The target is the type III secretion chaperone SycN from Providencia.

Target sequence: MELQTKRWLERFLQLVELPSDGISAKMEFLHPCYRFYIEYINNNIILTVGKKVELVYQENILEKLLTQCIPARTKGTLLRPWVGGGYQMLSCKLNTTSSISHWVYCFKTMQRLLDEAIGLK

Starting minibinder sequence: VSRERFREAAREVRRILARRDRRILSATAVDPEDGLTFQFVALPRGDGRAKLFYSIYDERTGRAAVGAEDFPDDDDLIAALRQ

Every structure and binding outcome here is a computed prediction, not a measurement.

## Trial 1

Does G62→S send predicted binding up, down or leave it flat? Flat, so the starting design remains the incumbent. Either residue at this position on the binder's third strand only grazes target I70.

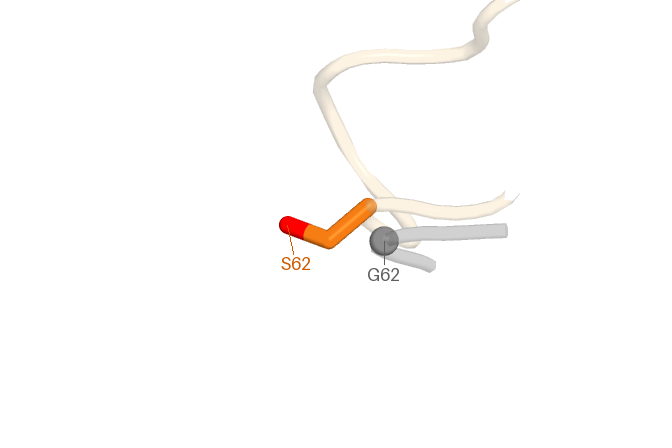
G62→S, with the old residue gray and the new orange; target residues, blue in close-ups, are too distant to be drawn here. These views use one predicted model apiece and draw its polar contacts as dashes; the description keeps to bonds found in a majority of the models.

## Trial 2

True or false: a variant with R23→N, Y57→E, A64→E and V66→M binds about as well as the incumbent? False; it is predicted to bind far worse.

Binder Y57 lay against target I70 and P71, and binder V66 against target L66 and T67. Glutamates may suit this largely nonpolar patch poorly, but the variant cannot be placed reliably, so its contacts are unknown.

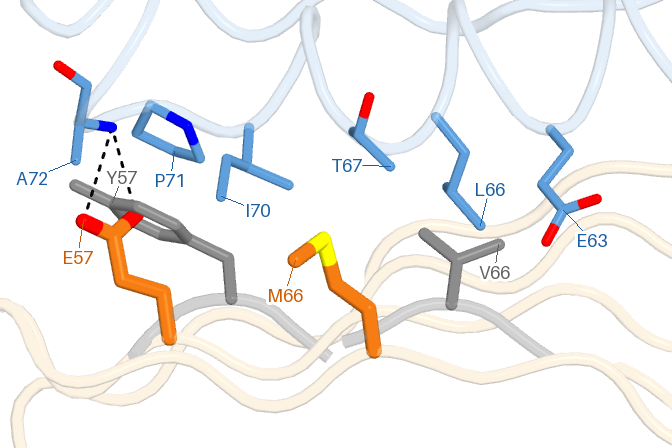
Y57→E and V66→M beside target L66, T67, I70 and P71.

## Trial 3

After S26→T, L43→F, F53→S and V66→I, how does the binder compare with the incumbent? Its predicted binding is worse.

The binder's new F43 takes over target E59, L62 and E63, previously covered by its F53, while its S53 hydrogen-bonds to target E63. Binder V41 loses target W82, but binder T26 gains it. These trades do not clearly explain the decline.

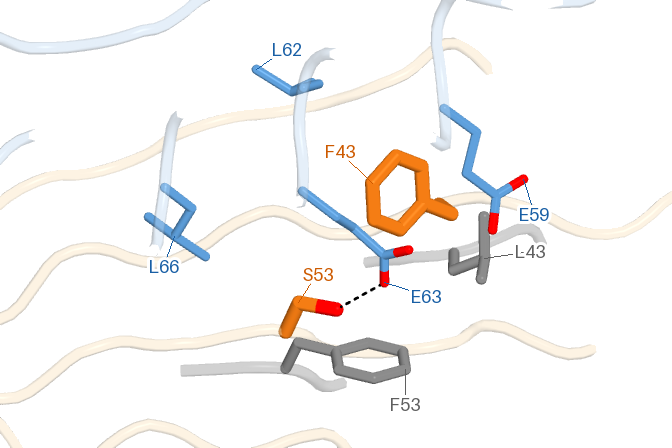
L43→F and F53→S near target E59, L62 and E63, with the old binder laid onto the new pose.

## Trial 4

I24→G, Q39→N and A64→I: keep or toss? Keep; predicted binding improves, making this the incumbent.

On the binder's first strand, residue 39 moves from target L78 to P81. On its third, the larger I64 rests on target T67, which alanine only brushed. Binder G24 lightly meets target W82 and V83, and binder R23 gains a salt bridge to target E39. No single mutation can take the credit.

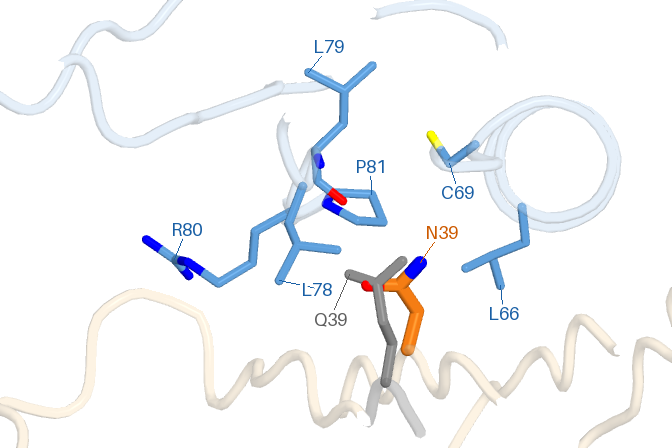
Q39→N among target L78, L79, R80 and P81.

## Trial 5

Should V30→W, N39→R and R45→T be expected to preserve, gain or lose binding? They are likely to lose binding.

Binder R39 hydrogen-bonds to the backbone of target L66, C69 and L79. However, binder W30 gives up valine's contact with target L78, and neutral T45 cannot keep arginine's salt bridge to target E59. Those losses may outweigh the new bonds.

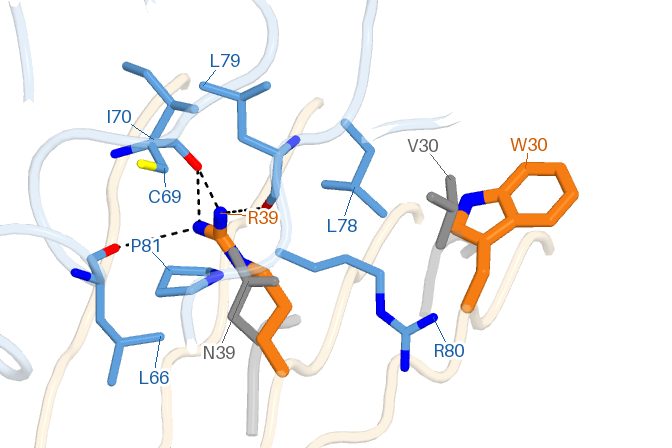
N39→R and V30→W with target L66, C69, L78 and L79.

## Trial 6

Up, down or flat: where do R23→D, L43→G, K51→I and V66→R take predicted binding? Far down.

No dependable complex emerges. The mutations remove the binder's salt-bridge partners for target E39 and E59, plus nonpolar side chains that met target L62, V83, L66 and T67. Any of these losses could matter.

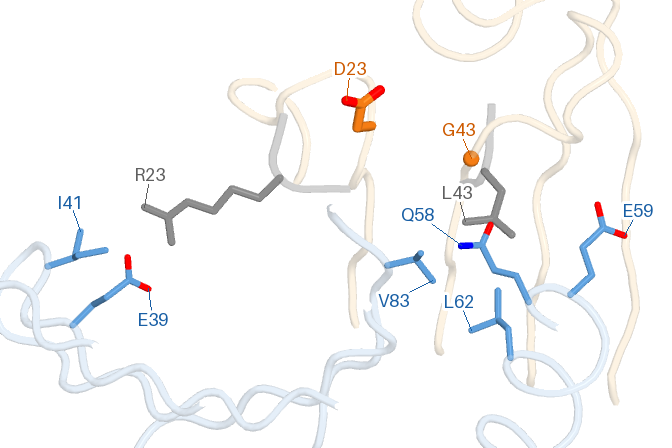
R23→D and L43→G near target E39, L62 and V83, with the variant laid onto the earlier pose.

## Trial 7

True or false: L17→I, S26→A, T28→A and V41→A leave binding about the same? False; predicted binding improves, and the variant becomes the incumbent.

The binder shifts. Its A26 bonds to target R80 through the backbone, its A28 settles against target L78, and its N39 hydrogen-bonds to the backbone of target L79. Binder A41 retains target L62 and P81, while I17 in the binder's first helix makes no lasting contact. Smaller side chains may permit the new seating.

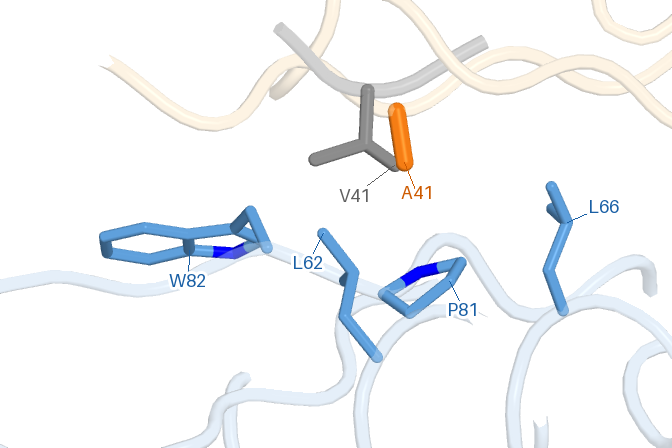
V41→A beside target L62, L66, P81 and W82.

## Trial 8

Following A29→V, N39→V, F53→L and S55→L, how does the binder compare with the incumbent? It is predicted to bind far worse.

Its placement is uncertain. Valine cannot reproduce a side-chain hydrogen bond from binder N39 to target L79, and leucine may crowd the spot where binder S55 met target L66.

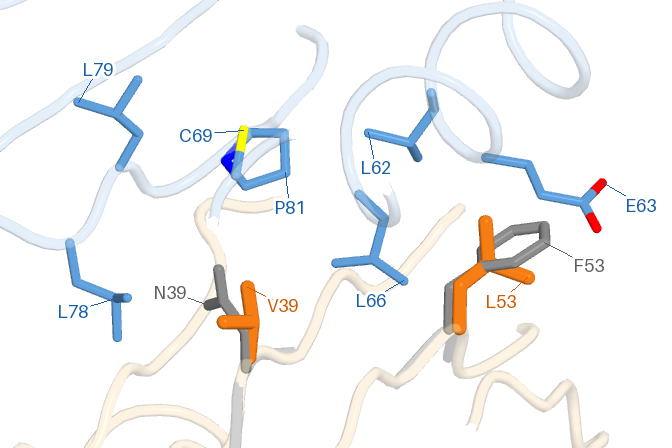
N39→V and F53→L with target L62, E63, L66 and L79.

## Trial 9

N39→P, L43→F and Y57→V: keep or toss? Toss; predicted binding falls sharply.

There is no trustworthy arrangement to inspect. Proline may distort the binder's first strand where asparagine bonded to target L79. The other mutations alter side chains that covered target E59, L62, V83, I70 and P71.

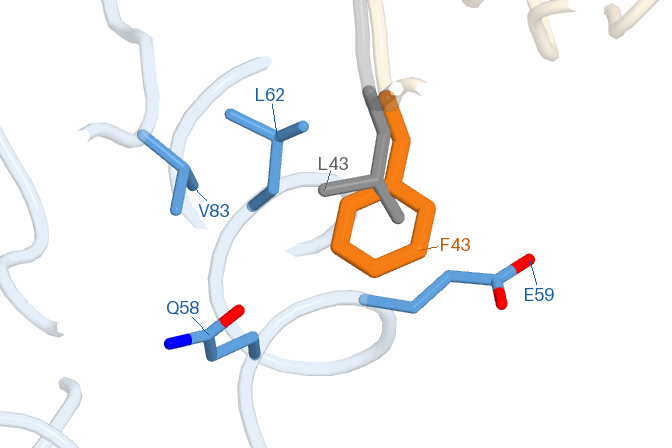
L43→F near target Q58, E59, L62 and V83.

## Trial 10

Is binding expected to hold, rise or fall with A27→G, A28→G, A42→Q and S55→Q? It is expected to fall a long way.

Binder Q55 adds hydrogen bonds to the backbone of target L66 and C69. Yet binder G28 scarcely reaches target L78, and binder I64 and V66 lose target T67 and E63, respectively. The longer glutamine may push the third strand away, and glycines may loosen the binder's second helix.

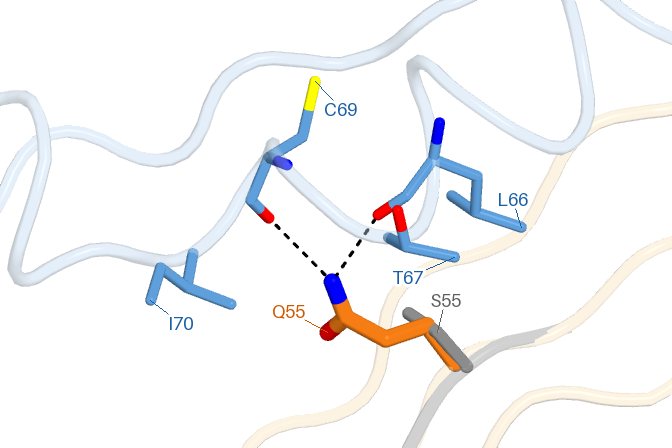
S55→Q beside target L66, T67, C69 and I70.

## Trial 11

Does A41→G move predicted binding up, down or nowhere? Up, and the mutation is carried forward.

Alanine sat against target L62 and P81, which glycine merely skims. Neighboring binder A42 now forms backbone-to-backbone hydrogen bonds with target P81 and V83. Removing a methyl group apparently lets the binder's first strand approach and pair with the target's strand.

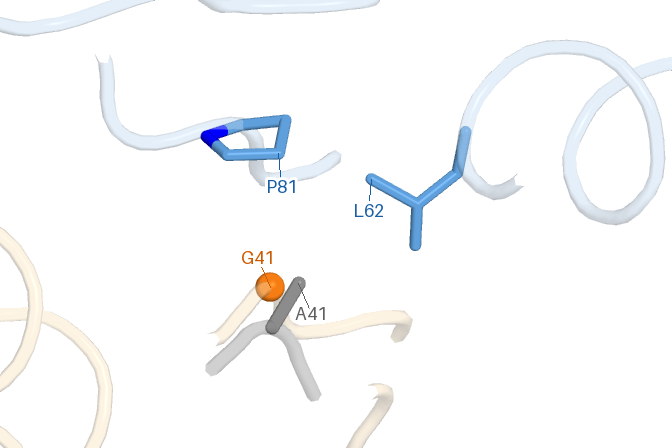
A41→G next to target L62 and P81.

## Trial 12

True or false: the N39→S variant and the incumbent bind about equally? False; the variant's predicted binding is far weaker.

Binder N39 nestled against target L66 and L78 and hydrogen-bonded to target R80 and the backbone of target C69 and L79. Serine makes only glancing contacts, so it is probably too short to span this site.

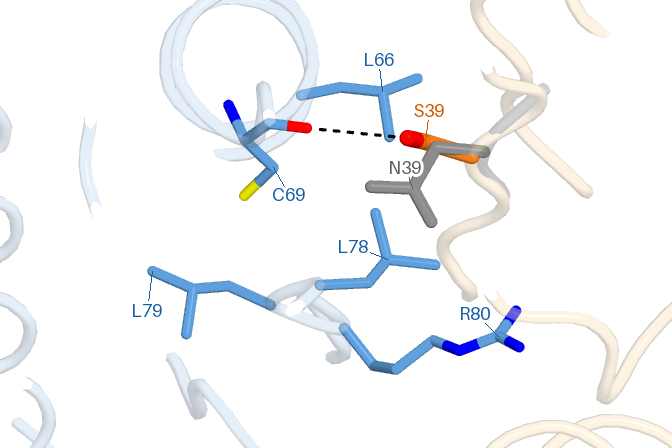
N39→S among target L66, C69, L78, L79 and R80.

## Trial 13

With N39→Q, P44→L and Y54→E, how does the binder measure up to the incumbent? Its modelled binding is far worse.

No convincing complex is found. Glutamine keeps the amide of binder N39 but may hold it too far out. The binder also loses the proline that met target V83 and gains a charge near target L66, so the cause is unresolved.

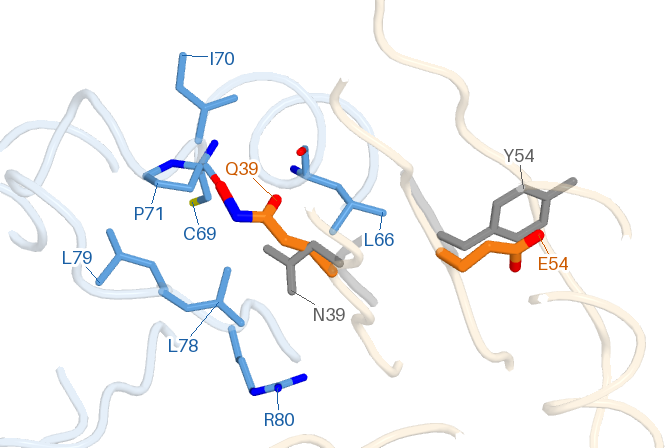
N39→Q and Y54→E with target L66, C69, L79 and R80.

## Trial 14

V30→R, F53→G and D76→E: keep or toss? Keep; predicted binding improves, giving a new incumbent.

Binder G53 surrenders the ring's contacts with target E59, L62 and E63, only brushing target L62 and L66. Nearby, binder S55 gains a hydrogen bond to the backbone of target L66, perhaps because the second strand can sit closer. Target R80 now bonds to the backbone of binder A29 instead of binder L25 and A26. Binder R30 hardly meets the target, and binder E76 has no stable contact.

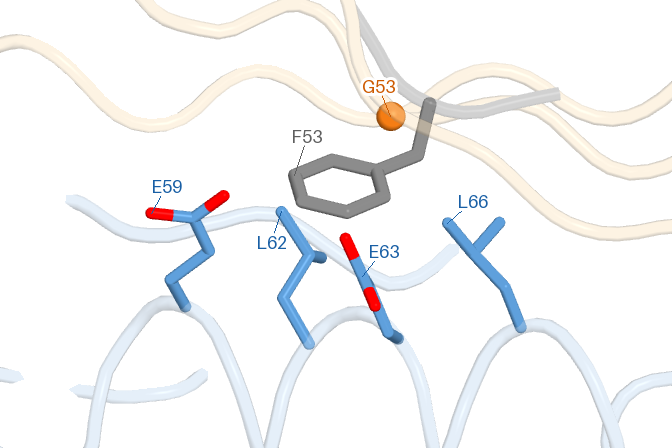
F53→G facing target E59, L62, E63 and L66.

## Trial 15

Are G41→A, G46→P and G53→F likely to preserve, gain or lose binding? They are predicted to lose a great deal.

Binder A41 and F53 recover their side-chain contacts, but target V83 loses its backbone bond to binder A42 and its contact with binder P44. Restored bulk plausibly pries the strands apart, although binder P46, with no lasting contact, could also distort the first strand.

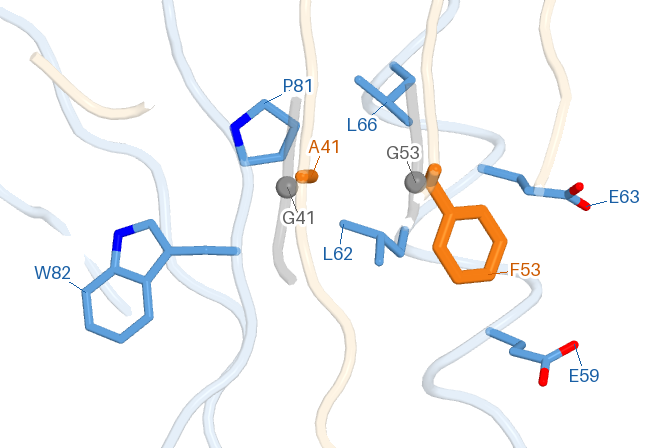
G53→F and G41→A against target E59, L62, E63 and P81.

## Trial 16

Up, down or flat: what do R45→L, L77→I and I78→A do to predicted binding? Up, and this becomes the incumbent.

None of these positions, on the binder's first strand and third helix, holds a steady contact before or after. Binder S55 and L81 even lose hydrogen bonds to the target. The contacts do not explain the gain.

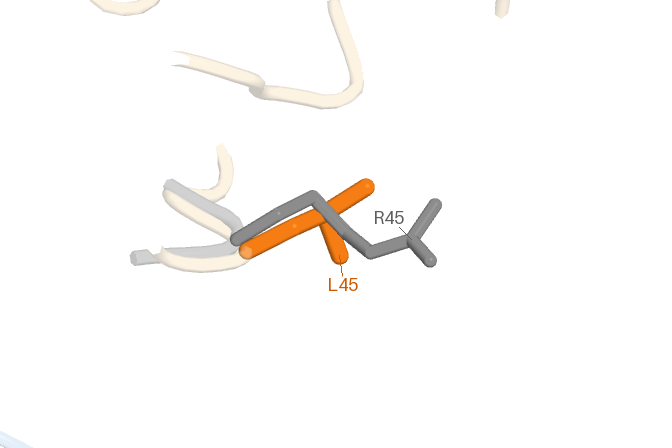
R45→L, with no target residue near enough to be drawn.

## Trial 17

True or false: L43→T, Y57→V and V66→N leave binding roughly unchanged? False; predicted binding is much worse.

Each replacement covers less surface. Binder residue 43 loses target Q58, residue 57 loses target P71, and residue 66 loses target E63 and L66. Binder N39 and S55 gain hydrogen bonds, but these seem a poor exchange for the lost packing.

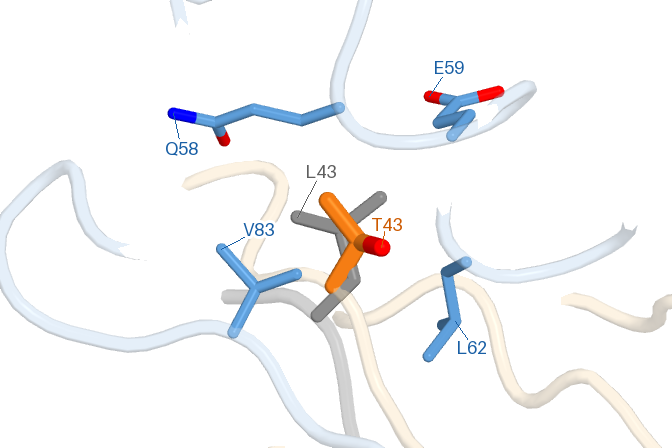
L43→T beside target Q58, E59, L62 and V83.

## Trial 18

After Y54→L, E59→I and R82→Y, how does the binder compare with the incumbent? It is predicted to bind far worse.

Binder R82 lay against target W82, whereas binder Y54 only skimmed target L66 and binder E59 had no stable contact. The mutations might disturb either the interface or the binder's fold; without a reliable placement, the cause stays open.

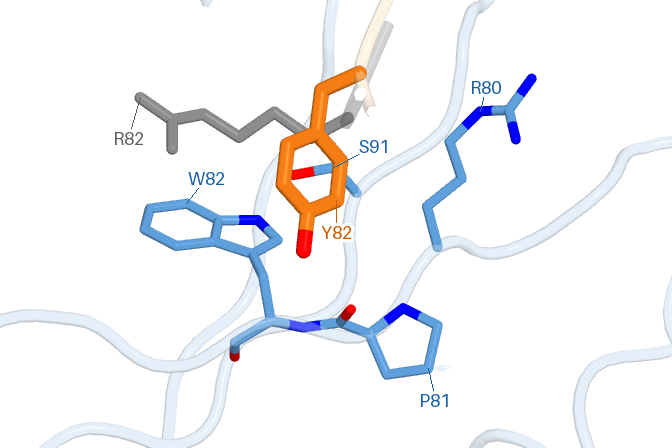
R82→Y near target R80, W82 and S91, with the variant laid onto the earlier pose.

## What the predictions favor

The best design comes from trial 16 and is predicted to bind far better than the start. It accumulates the changes from trials 4, 7, 11, 14 and 16.

Final sequence: VSRERFREAAREVRRIIARRDRRGLAAAARDPEDGLTFNFGALPLGDGRAKLGYSIYDERTGRIAVGAEDFPDDDEIAAALRQ

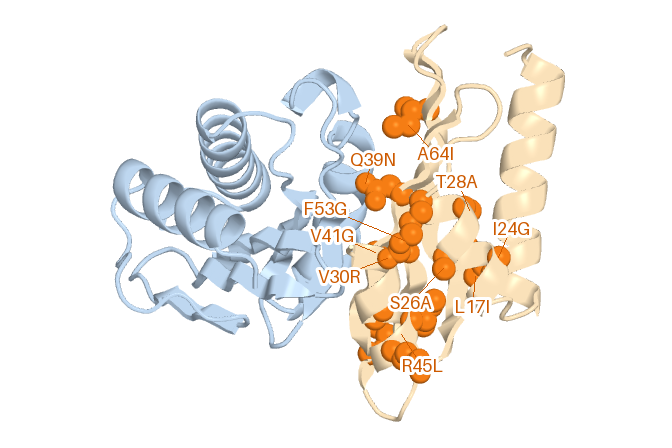
The final complex, with the target pale blue, the binder pale orange and side chains that differ from the start as orange spheres.

The clearest preferences, each isolated by a single mutation, lie on the binder's first strand. The predictions favor asparagine at 39, which fits against target L66 and L78 while hydrogen-bonding to target L79 and R80. They also favor glycine at 41, which seems to let binder A42 pair with the backbone of target V83.

Evidence elsewhere comes from grouped mutations and is less certain. It favors small binder residues at 26, 28, 53 and 55, with larger nonpolar or aromatic ones around them: L43 against target Q58, E59 and V83, Y57 against target I70 and P71, and I64 and V66 along the target helix around T67.

The predictions argue against replacing binder N39, adding bulk at binder positions 41, 53 or 55, or making those surrounding side chains smaller or more polar. Extra hydrogen bonds are no assurance of better predicted binding when they come with lost packing.